# Redesigning a minibinder for an SRPBCC family protein

The target is an SRPBCC family protein from Actinomycetes.

Target sequence: MTTYHAEKRINHDVTDAFAYLADPANLPEYFPRITSARQVGPDRVQTSAVVDTDGDGDTERVSGEAWFHTDEAKHEITWGSPEHRDYHGSLTVTRGGGESTLLSLQIDAADDHPGIQEALDEALESIAQHLATHSAG

Starting binder: SSPLEEAARLRRYRLYMLFLLFQMSQLSPKFDKAVANAKTEEDRKQARRYAKIMVGFLRKGIAIAPPKDAAYLRKEAAEIKKKAAQ

Predicted structure:
């Protein structure tokens, strides 16, 4: 199990940022390969994605479930595979001083794919860019 | 220019890799269970179904990955296919 961590300070209201990220229905907006997501239990979300299973250009929709939990007191969102302890993620959304917000992203993974650290950095950048445009609209 | 195009491709791959990790974390346990417990043709059919989905996600990643990462993903796909053929 390897732990990866990234942080990013953003110019966004902390309460609004947490509320947006804590709602699993918003997941497809900043993680668009997930085509839908909805709460299906106290700590569970159902997601969907499309995949070309035969490599012939014909895609199909597949569904999955993930453990998903929010802690409003800590401004913490955690997720992972429902029956497997080899993948966990957390995102905290805290005050960064003044009007700034600190995003702190951590992933614990047993399967050590190359480039996970750089992927976390890119994910925080993508979240920040999406929050900036979404909040304005 | 080619450097700007490669930077954009790398950003797409990095975001896709997080999606891939998420999908594999859900699918791998189901696939492994189906392979380990394969006692009927229905069990083997289900294992092959999971394998096709997993390889499909990997194939998309391979298409945009840098060369070293693509090699890693191809190896992962090959191992999944091998397990499903048992």
């Amino acid at each position: 199990m390897t732990t990866y961590h990234a942080e990013k300070r953003i110019n966004h209201d902390v309460t609004d940022a947490f509320a947006y990220l804590a709602d699993p229905a918003n997941l497809p907006e900043y993680f668009p390969r997930i085509t839908s997501a909805r709460q299906v239990g106290p700590d569970r979300v159902q997601t969907s994605a499309v995949v070309d299973t035969d490599g012939d250009g014909d895609t199909e929709r597949v569904s999955g479930e993930a453990w998903f939990h929010t802690d409003e007191a800590k401004h913490e969102i955690t997720w992972g595979s429902p029956e497997h302890r080899d993948y966990h993620g957390s995102l905290t959304v805290t005050r960064g001083g003044g009007e700034s917000t600190l995003l702190s992203l951590q992933i614990d993974a047993a399967d050590d794919h190359p480039g996970i650290q750089e992927a976390l950095d890119e994910a925080l950048e993508s979240i920040a860019q999406h929050l900036a445009t979404h909040s304005a609209g | 220019s080619s450097p700007l195009e490669e930077a954009a491709r790398l950003r797409r791959y990095r975001l896709y890799m997080l999606f891939l990790l998420f999908q594999m974390s859900q699918l791998s346990p189901k696939f492994d269970k189906a392979v380990a417990n394969a006692k009927t043709e229905e069990d083997r059919k289900q294992a092959r179904r999971y394998a096709k989905i997993m390889v499909g996600f990997l194939r998309k990643g391979i298409a945009i990955a840098p060369p070293k990462d693509a090699a890693y993903l191809r190896k992962e796909a090959a191992e999944i296919k091998k397990k499903a053929a048992q």

All structures and binding effects here are computed predictions, not measurements.

## Round 1: Asp69Asn

The binder's Asp69, on helix 3, rests against target Pro114. How does Asp69Asn compare with the starting design? It is predicted to bind comparably, so the start remains the incumbent. Asn69 only grazes the proline, and the charge here seems to matter little.

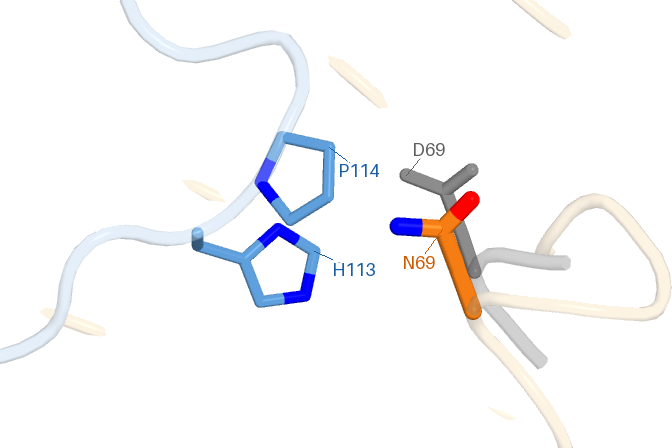
Asp69Asn near target His113 and Pro114, with the old side chain gray, the new one orange and target residues blue. Here and below, any dashes link polar atoms that lie close in one sampled model; the text goes by what most predictions agree on, which may be fewer bonds.

## Round 2: Lys60Glu + Asp69Gln

Binder Lys60, on helix 2, sits near the equally positive target Arg33, while Asp69 meets target Pro114. What happens to affinity with these substitutions? Predicted affinity rises, making this the incumbent. Binder Glu60 forms a salt bridge with the arginine, and Gln69 keeps the proline contact. Turning repulsion into attraction is a plausible reason, though neither substitution is tested alone.

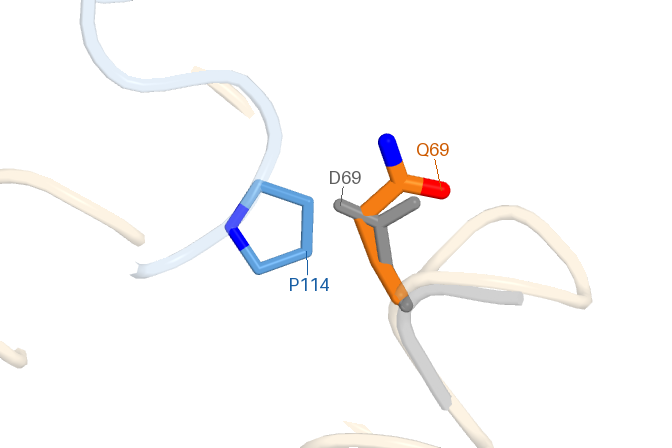
Asp69Gln beside target Pro114.

## Round 3: Phe22His + Tyr72Leu

On helix 1, Phe22 nestles among target Phe31, Ile34, Thr47, Ala66 and Tyr87. On helix 3, Tyr72 hydrogen-bonds to target Asp111 and touches His113 and Pro114. Would this variant bind better or worse? Neither, by prediction, and the incumbent stays. His22 trades packing for a possibly compensating hydrogen bond to target Thr47, while Leu72 keeps only the proline contact.

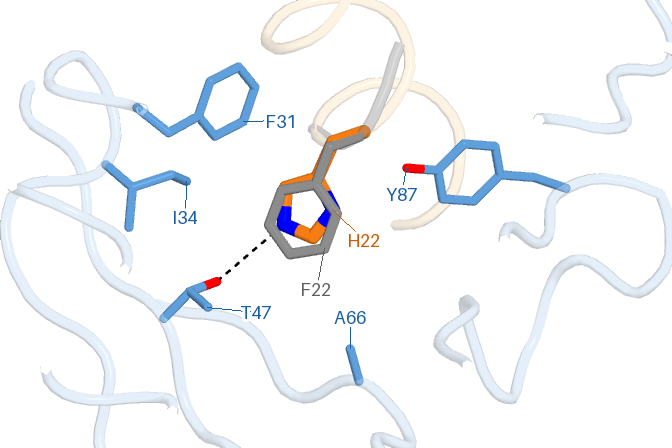
Phe22His among target Phe31, Ile34, Thr47, Ala66 and Tyr87.

## Round 4: Pro29Leu + Gly56Leu + Tyr72His

Pro29 meets target Glu83 and His84, Gly56 skims target Val51 and Asp52, and Tyr72 bonds to target Asp111. How does this trio compare with the incumbent? Modelled binding is far worse. The binder shifts, Leu29 makes only faint contact, Leu56 presses on target Thr53, and His72 lacks the hydrogen bond. Added bulk may displace the helices.

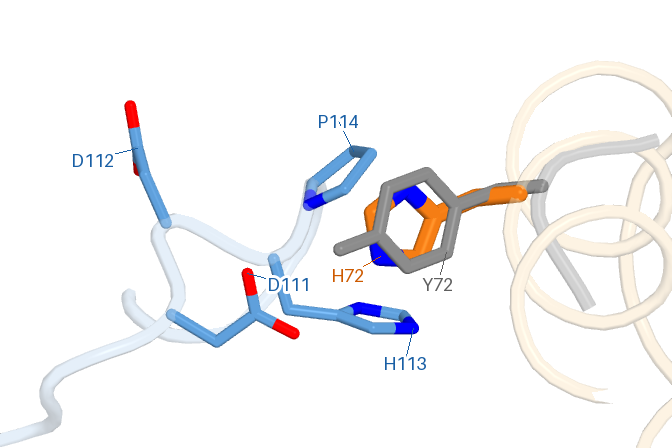
Tyr72His with target Asp111 through Pro114.

## Round 5: Arg14Glu + Gln26Gly + Glu76Asn

Arg14 lies against target Glu118, Ala119 and Glu122, Gln26 hydrogen-bonds to the backbone of target Glu65, and Glu76 neighbours target Asp111. What happens to affinity? It is predicted to fall. Asn76 removes one charge repulsion, but Glu14 creates another with target Glu122, and Gly26 loses the hydrogen bond. The costs apparently outweigh the relief.

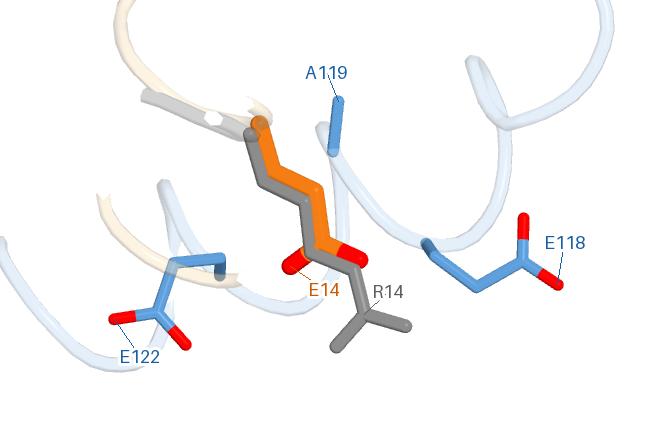
Arg14Glu facing target Glu118, Ala119 and Glu122.

## Round 6: Ala36Lys

Ala36, on helix 1, has no lasting contact with the target. Would the lysine variant bind better or worse? About the same, in the model, so it is not kept. Lys36 finds no partner either, which probably explains the tie.

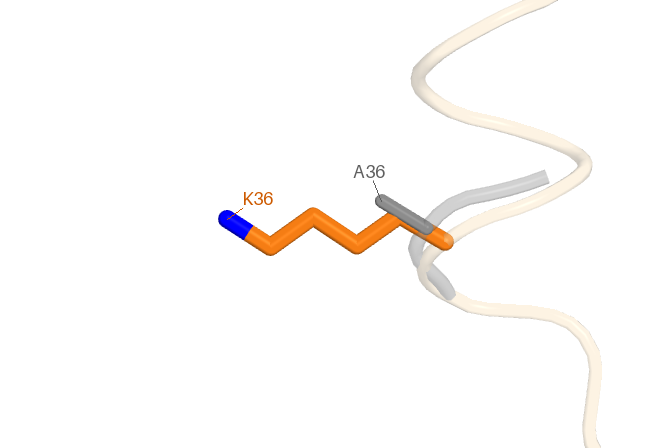
Ala36Lys, with no target residue close enough to draw.

## Round 7: Leu20Ile + Leu21Trp + Tyr72His

Leu20 has no stable partner, Leu21 leans on target Tyr87, and Tyr72 bonds to target Asp111. How does binding compare after these substitutions? It is predicted to be far worse. Trp21 additionally reaches target Ile107, Ala109, His113 and Ile116, but binder Met17 loses target Gly115 and Ile116, and His72 lacks the hydrogen bond. The large ring may gain contacts at a neighbour's expense.

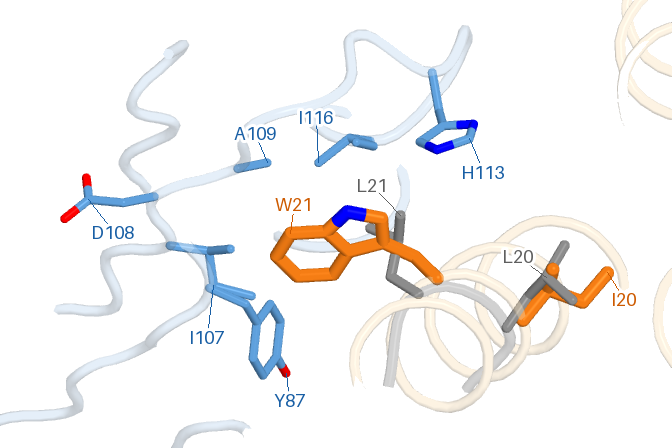
Leu21Trp and Leu20Ile near target Tyr87, Ile107, His113 and Ile116.

## Round 8: Phe57Trp

Phe57, on helix 2, covers target strand residues Ala49 and Val51. What does a larger ring do to affinity? Computed affinity rises, giving a new incumbent. Trp57 holds both contacts and adds target Val62, probably burying more hydrophobic surface.

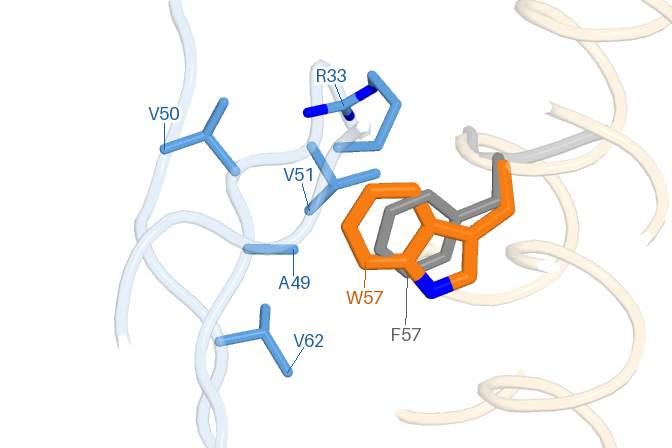
Phe57Trp against target Ala49, Val51 and Val62.

## Round 9: Leu18Glu + Ser25Asn + Lys52Glu

Leu18 touches target Ala119 and Leu120, Ser25 meets target Ser81 and Tyr87, and Lys52 salt-bridges to target Asp54. Would this variant bind better or worse? Far worse, by prediction, with no reliable placement from which to read contacts. Burying a charge at 18 and reversing one at 52 are both plausible causes.

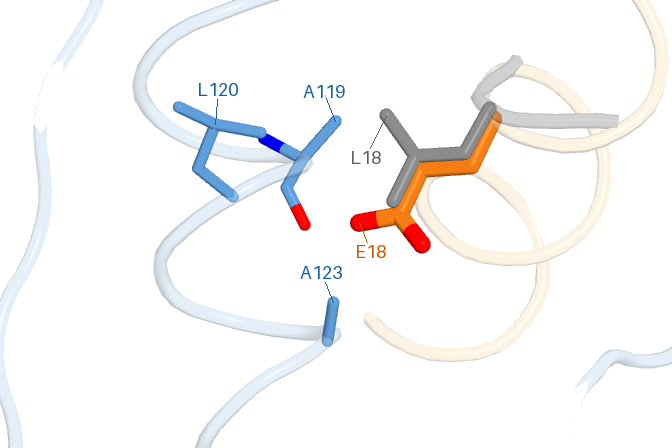
Leu18Glu overlaid on the incumbent's pose, near target Ala119, Leu120 and Ala123.

## Round 10: Ala71Glu

Ala71, on helix 3, sits outside the interface. How does Ala71Glu compare? Expected binding is comparable, and the incumbent stands. Glu71 also makes no persistent target contact, so its charge probably has little to act on.

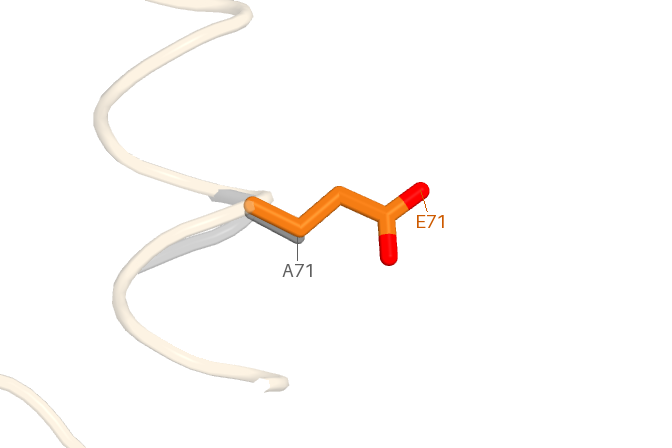
Ala71Glu, with no target residue within drawing range.

## Round 11: Arg49Asn + Gly56Pro + Glu76Arg

Arg49 salt-bridges to target Glu60, Gly56 skims target Val51 and Asp52, and Glu76 neighbours target Asp111. What happens to affinity? It falls sharply in the prediction. Arg76 gains a bridge to target Asp111, but binder residues 49 and 52 lose theirs, and Arg59 releases the loop at target Asp52. Although Pro56 packs more closely than glycine, it may distort helix 2.

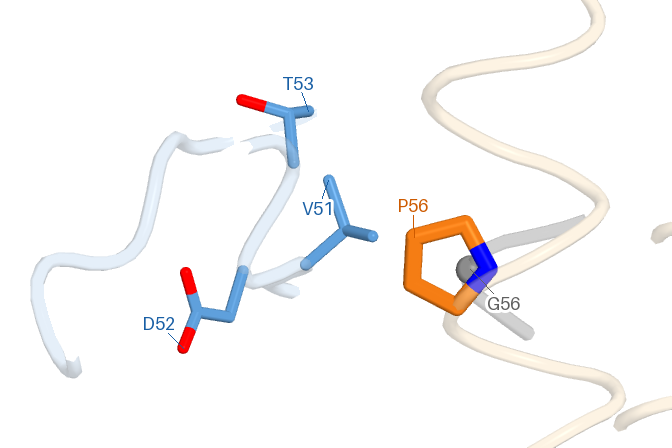
Gly56Pro beside target Val51, Asp52 and Thr53.

## Round 12: Arg14Asp + Phe22Arg + Arg49Glu

The binder's Arg14 and Arg49 pair with target Glu122 and Glu60 respectively, while Phe22 occupies a largely hydrophobic pocket. With all three replaced, would the variant hold the target more or less tightly than the incumbent? Far less tightly, by prediction, and no trustworthy complex emerges. Acids would now face acids, with a charge in the pocket, all likely unfavorable.

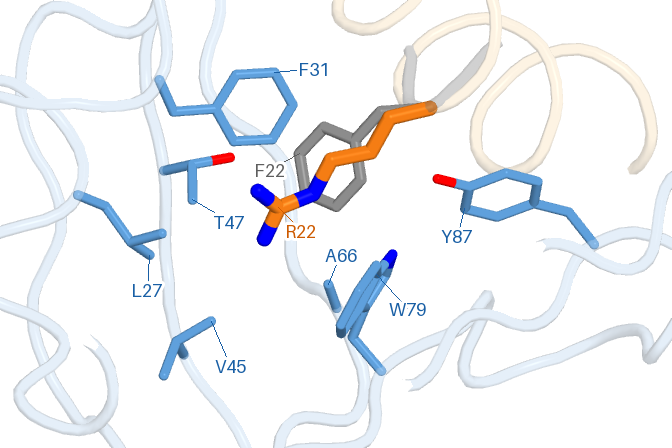
Phe22Arg overlaid on the incumbent's pose, among target Phe31, Thr47, Ala66 and Trp79.

## Round 13: Arg14Tyr + Leu15His + Arg59Leu

Arg14 bridges to target Glu122, Leu15 touches target Pro32, Glu122, Ala123 and Ser126, and Arg59 hydrogen-bonds to the backbone of target Asp52. How does this variant compare? Predicted binding is far weaker. Tyr14 keeps the packing without the salt bridge, His15 retains only target Glu122, and Leu59 disengages. These losses probably add up.

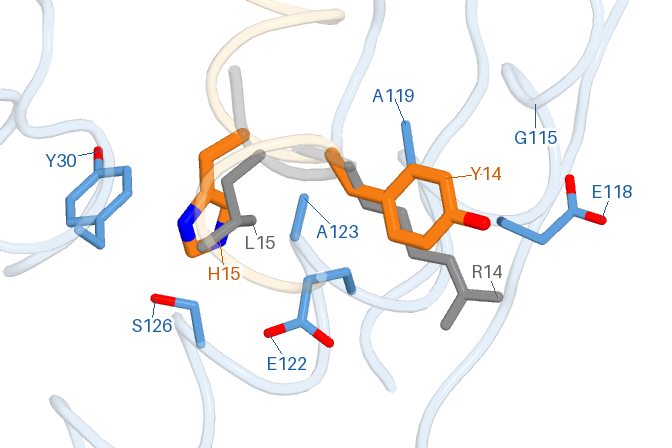
Arg14Tyr and Leu15His along target Glu118, Glu122, Ala123 and Ser126.

## Round 14: Leu18Trp + Trp57Phe + Ala71Glu

Leu18 touches target Ala119 and Leu120, Trp57 covers target Ala49, Val51 and Val62, and Ala71 has no partner. What happens to affinity? Modelled affinity rises, and all three substitutions enter the incumbent.

Trp18 fits among target Phe31, Trp79, Leu105, Leu120 and Ala123, and hydrogen-bonds to the backbone of target Tyr30. Phe57 gives up target Val62, and Glu71 stays clear. Tryptophan's broad ring and NH donor appear well suited to a pocket that leucine only partly fills.

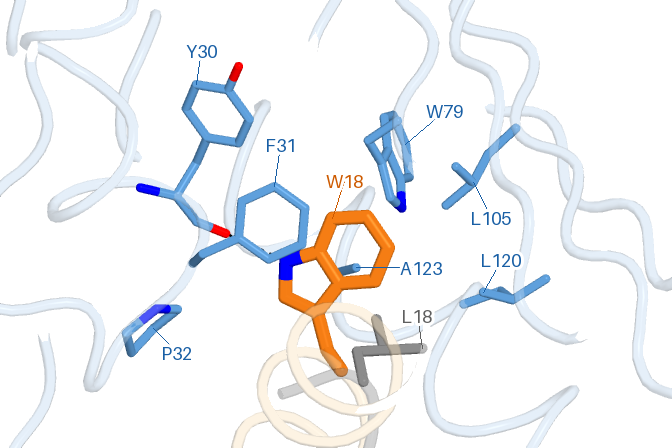
Leu18Trp among target Tyr30, Phe31, Trp79, Leu105 and Leu120.

## Round 15: Trp18Leu

Trp18 sits in that pocket, bonded to target Tyr30. Would the Trp18Leu variant bind the target better or worse than the incumbent? Far worse, in the model. Leu18 reaches only target Ala119 and Leu120, and binder Arg11 loses its polar links to target Glu122 and Gln129. This reversal isolates Trp18 as the likely source of the previous gain.

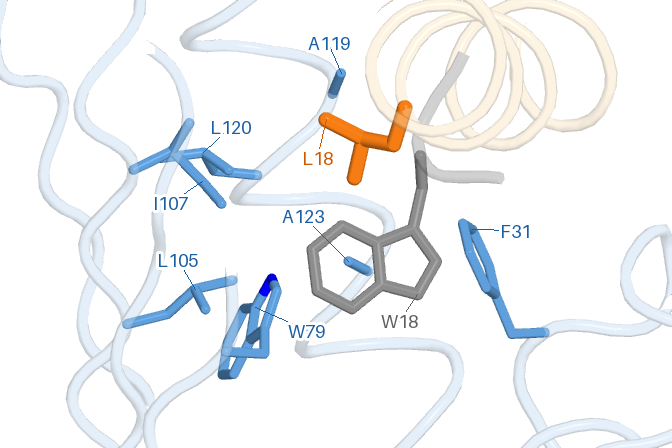
Trp18Leu near target Phe31, Trp79, Ala119 and Leu120.

## Round 16: Phe22Ala + Glu60Asp

Phe22 contacts target Phe31, Ile34, Thr47, Ala66 and Trp79, and binder Glu60 pairs with target Arg33. How do shorter side chains compare? Computed binding is far worse, and the binder cannot be placed with confidence. Alanine probably leaves a cavity, and aspartate may fall short of the arginine.

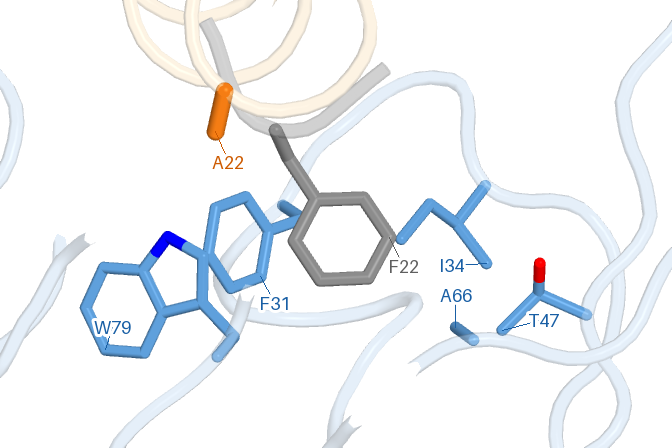
Phe22Ala overlaid on the incumbent's pose, among target Phe31, Ile34, Thr47, Ala66 and Trp79.

## Round 17: Arg14Asn + Phe19Leu + Asp32Pro

Arg14 lies against target Glu118 and Glu122, Phe19 spans target Pro32, Arg33, Ile34 and Ala49, and Asp32 hydrogen-bonds to target His84. What happens to affinity? It is predicted to drop steeply. Asn14 keeps its neighbours but lacks a complementary charge, Leu19 loses target Pro32 and Ile34, and the new proline loses the hydrogen bond and may strain helix 1. Any of these could contribute.

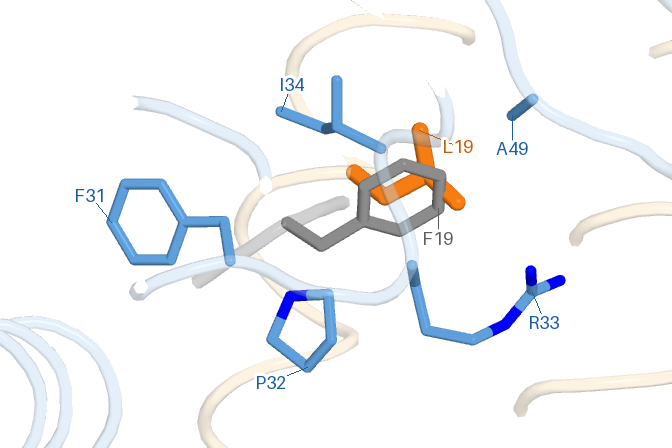
Phe19Leu beside target Phe31 through Ile34 and Ala49.

## The final design

The best design comes from round 14 and differs from the start by Leu18Trp + Lys60Glu + Asp69Gln + Ala71Glu. It is predicted to bind far better than the start, with a confidently modelled interface.

Final sequence: SSPLEEAARLRRYRLYMWFLLFQMSQLSPKFDKAVANAKTEEDRKQARRYAKIMVGFLREGIAIAPPKQAEYLRKEAAEIKKKAAQ

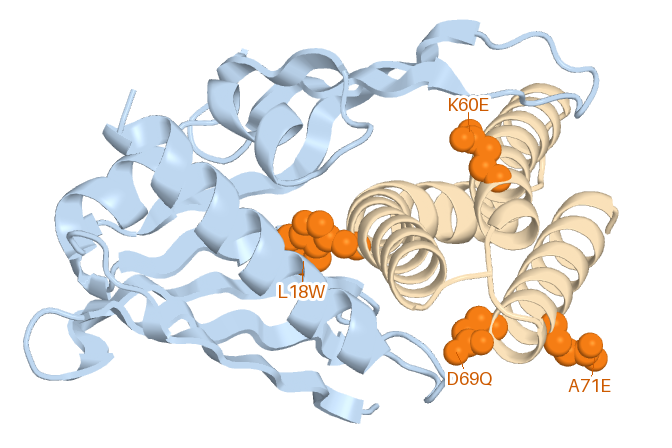
The final complex, with the target pale blue, the binder pale orange and side chains that differ from the start as orange spheres.

## What this target wants

The predictions favor an aromatic core on binder helix 1. Trp18 has the clearest support, with Phe19 and Phe22 packing nearby. Histidine appears tolerable at 22, whereas variants with alanine or arginine there fare badly. On helix 2, an aromatic residue at 57 covers a target strand. Tryptophan beats phenylalanine there as a single substitution, but is untested alongside Trp18.

Around this core, the models favor complementary charges: binder Glu60 opposite target Arg33, and binder Arg11, Arg14, Arg49 and Lys52 facing the target's acids. Binder Leu15 adds packing, and Gln26 and Arg59 hydrogen-bond to the target's backbone. These preferences are less certain, since they rest on contacts and combined substitutions.

Binder positions 36, 69 and 71 tolerate the changes tried. The predictions argue against charges in the hydrophobic pockets, acids facing acids and new prolines within helices, and more tentatively against extra bulk at binder positions 21 and 56.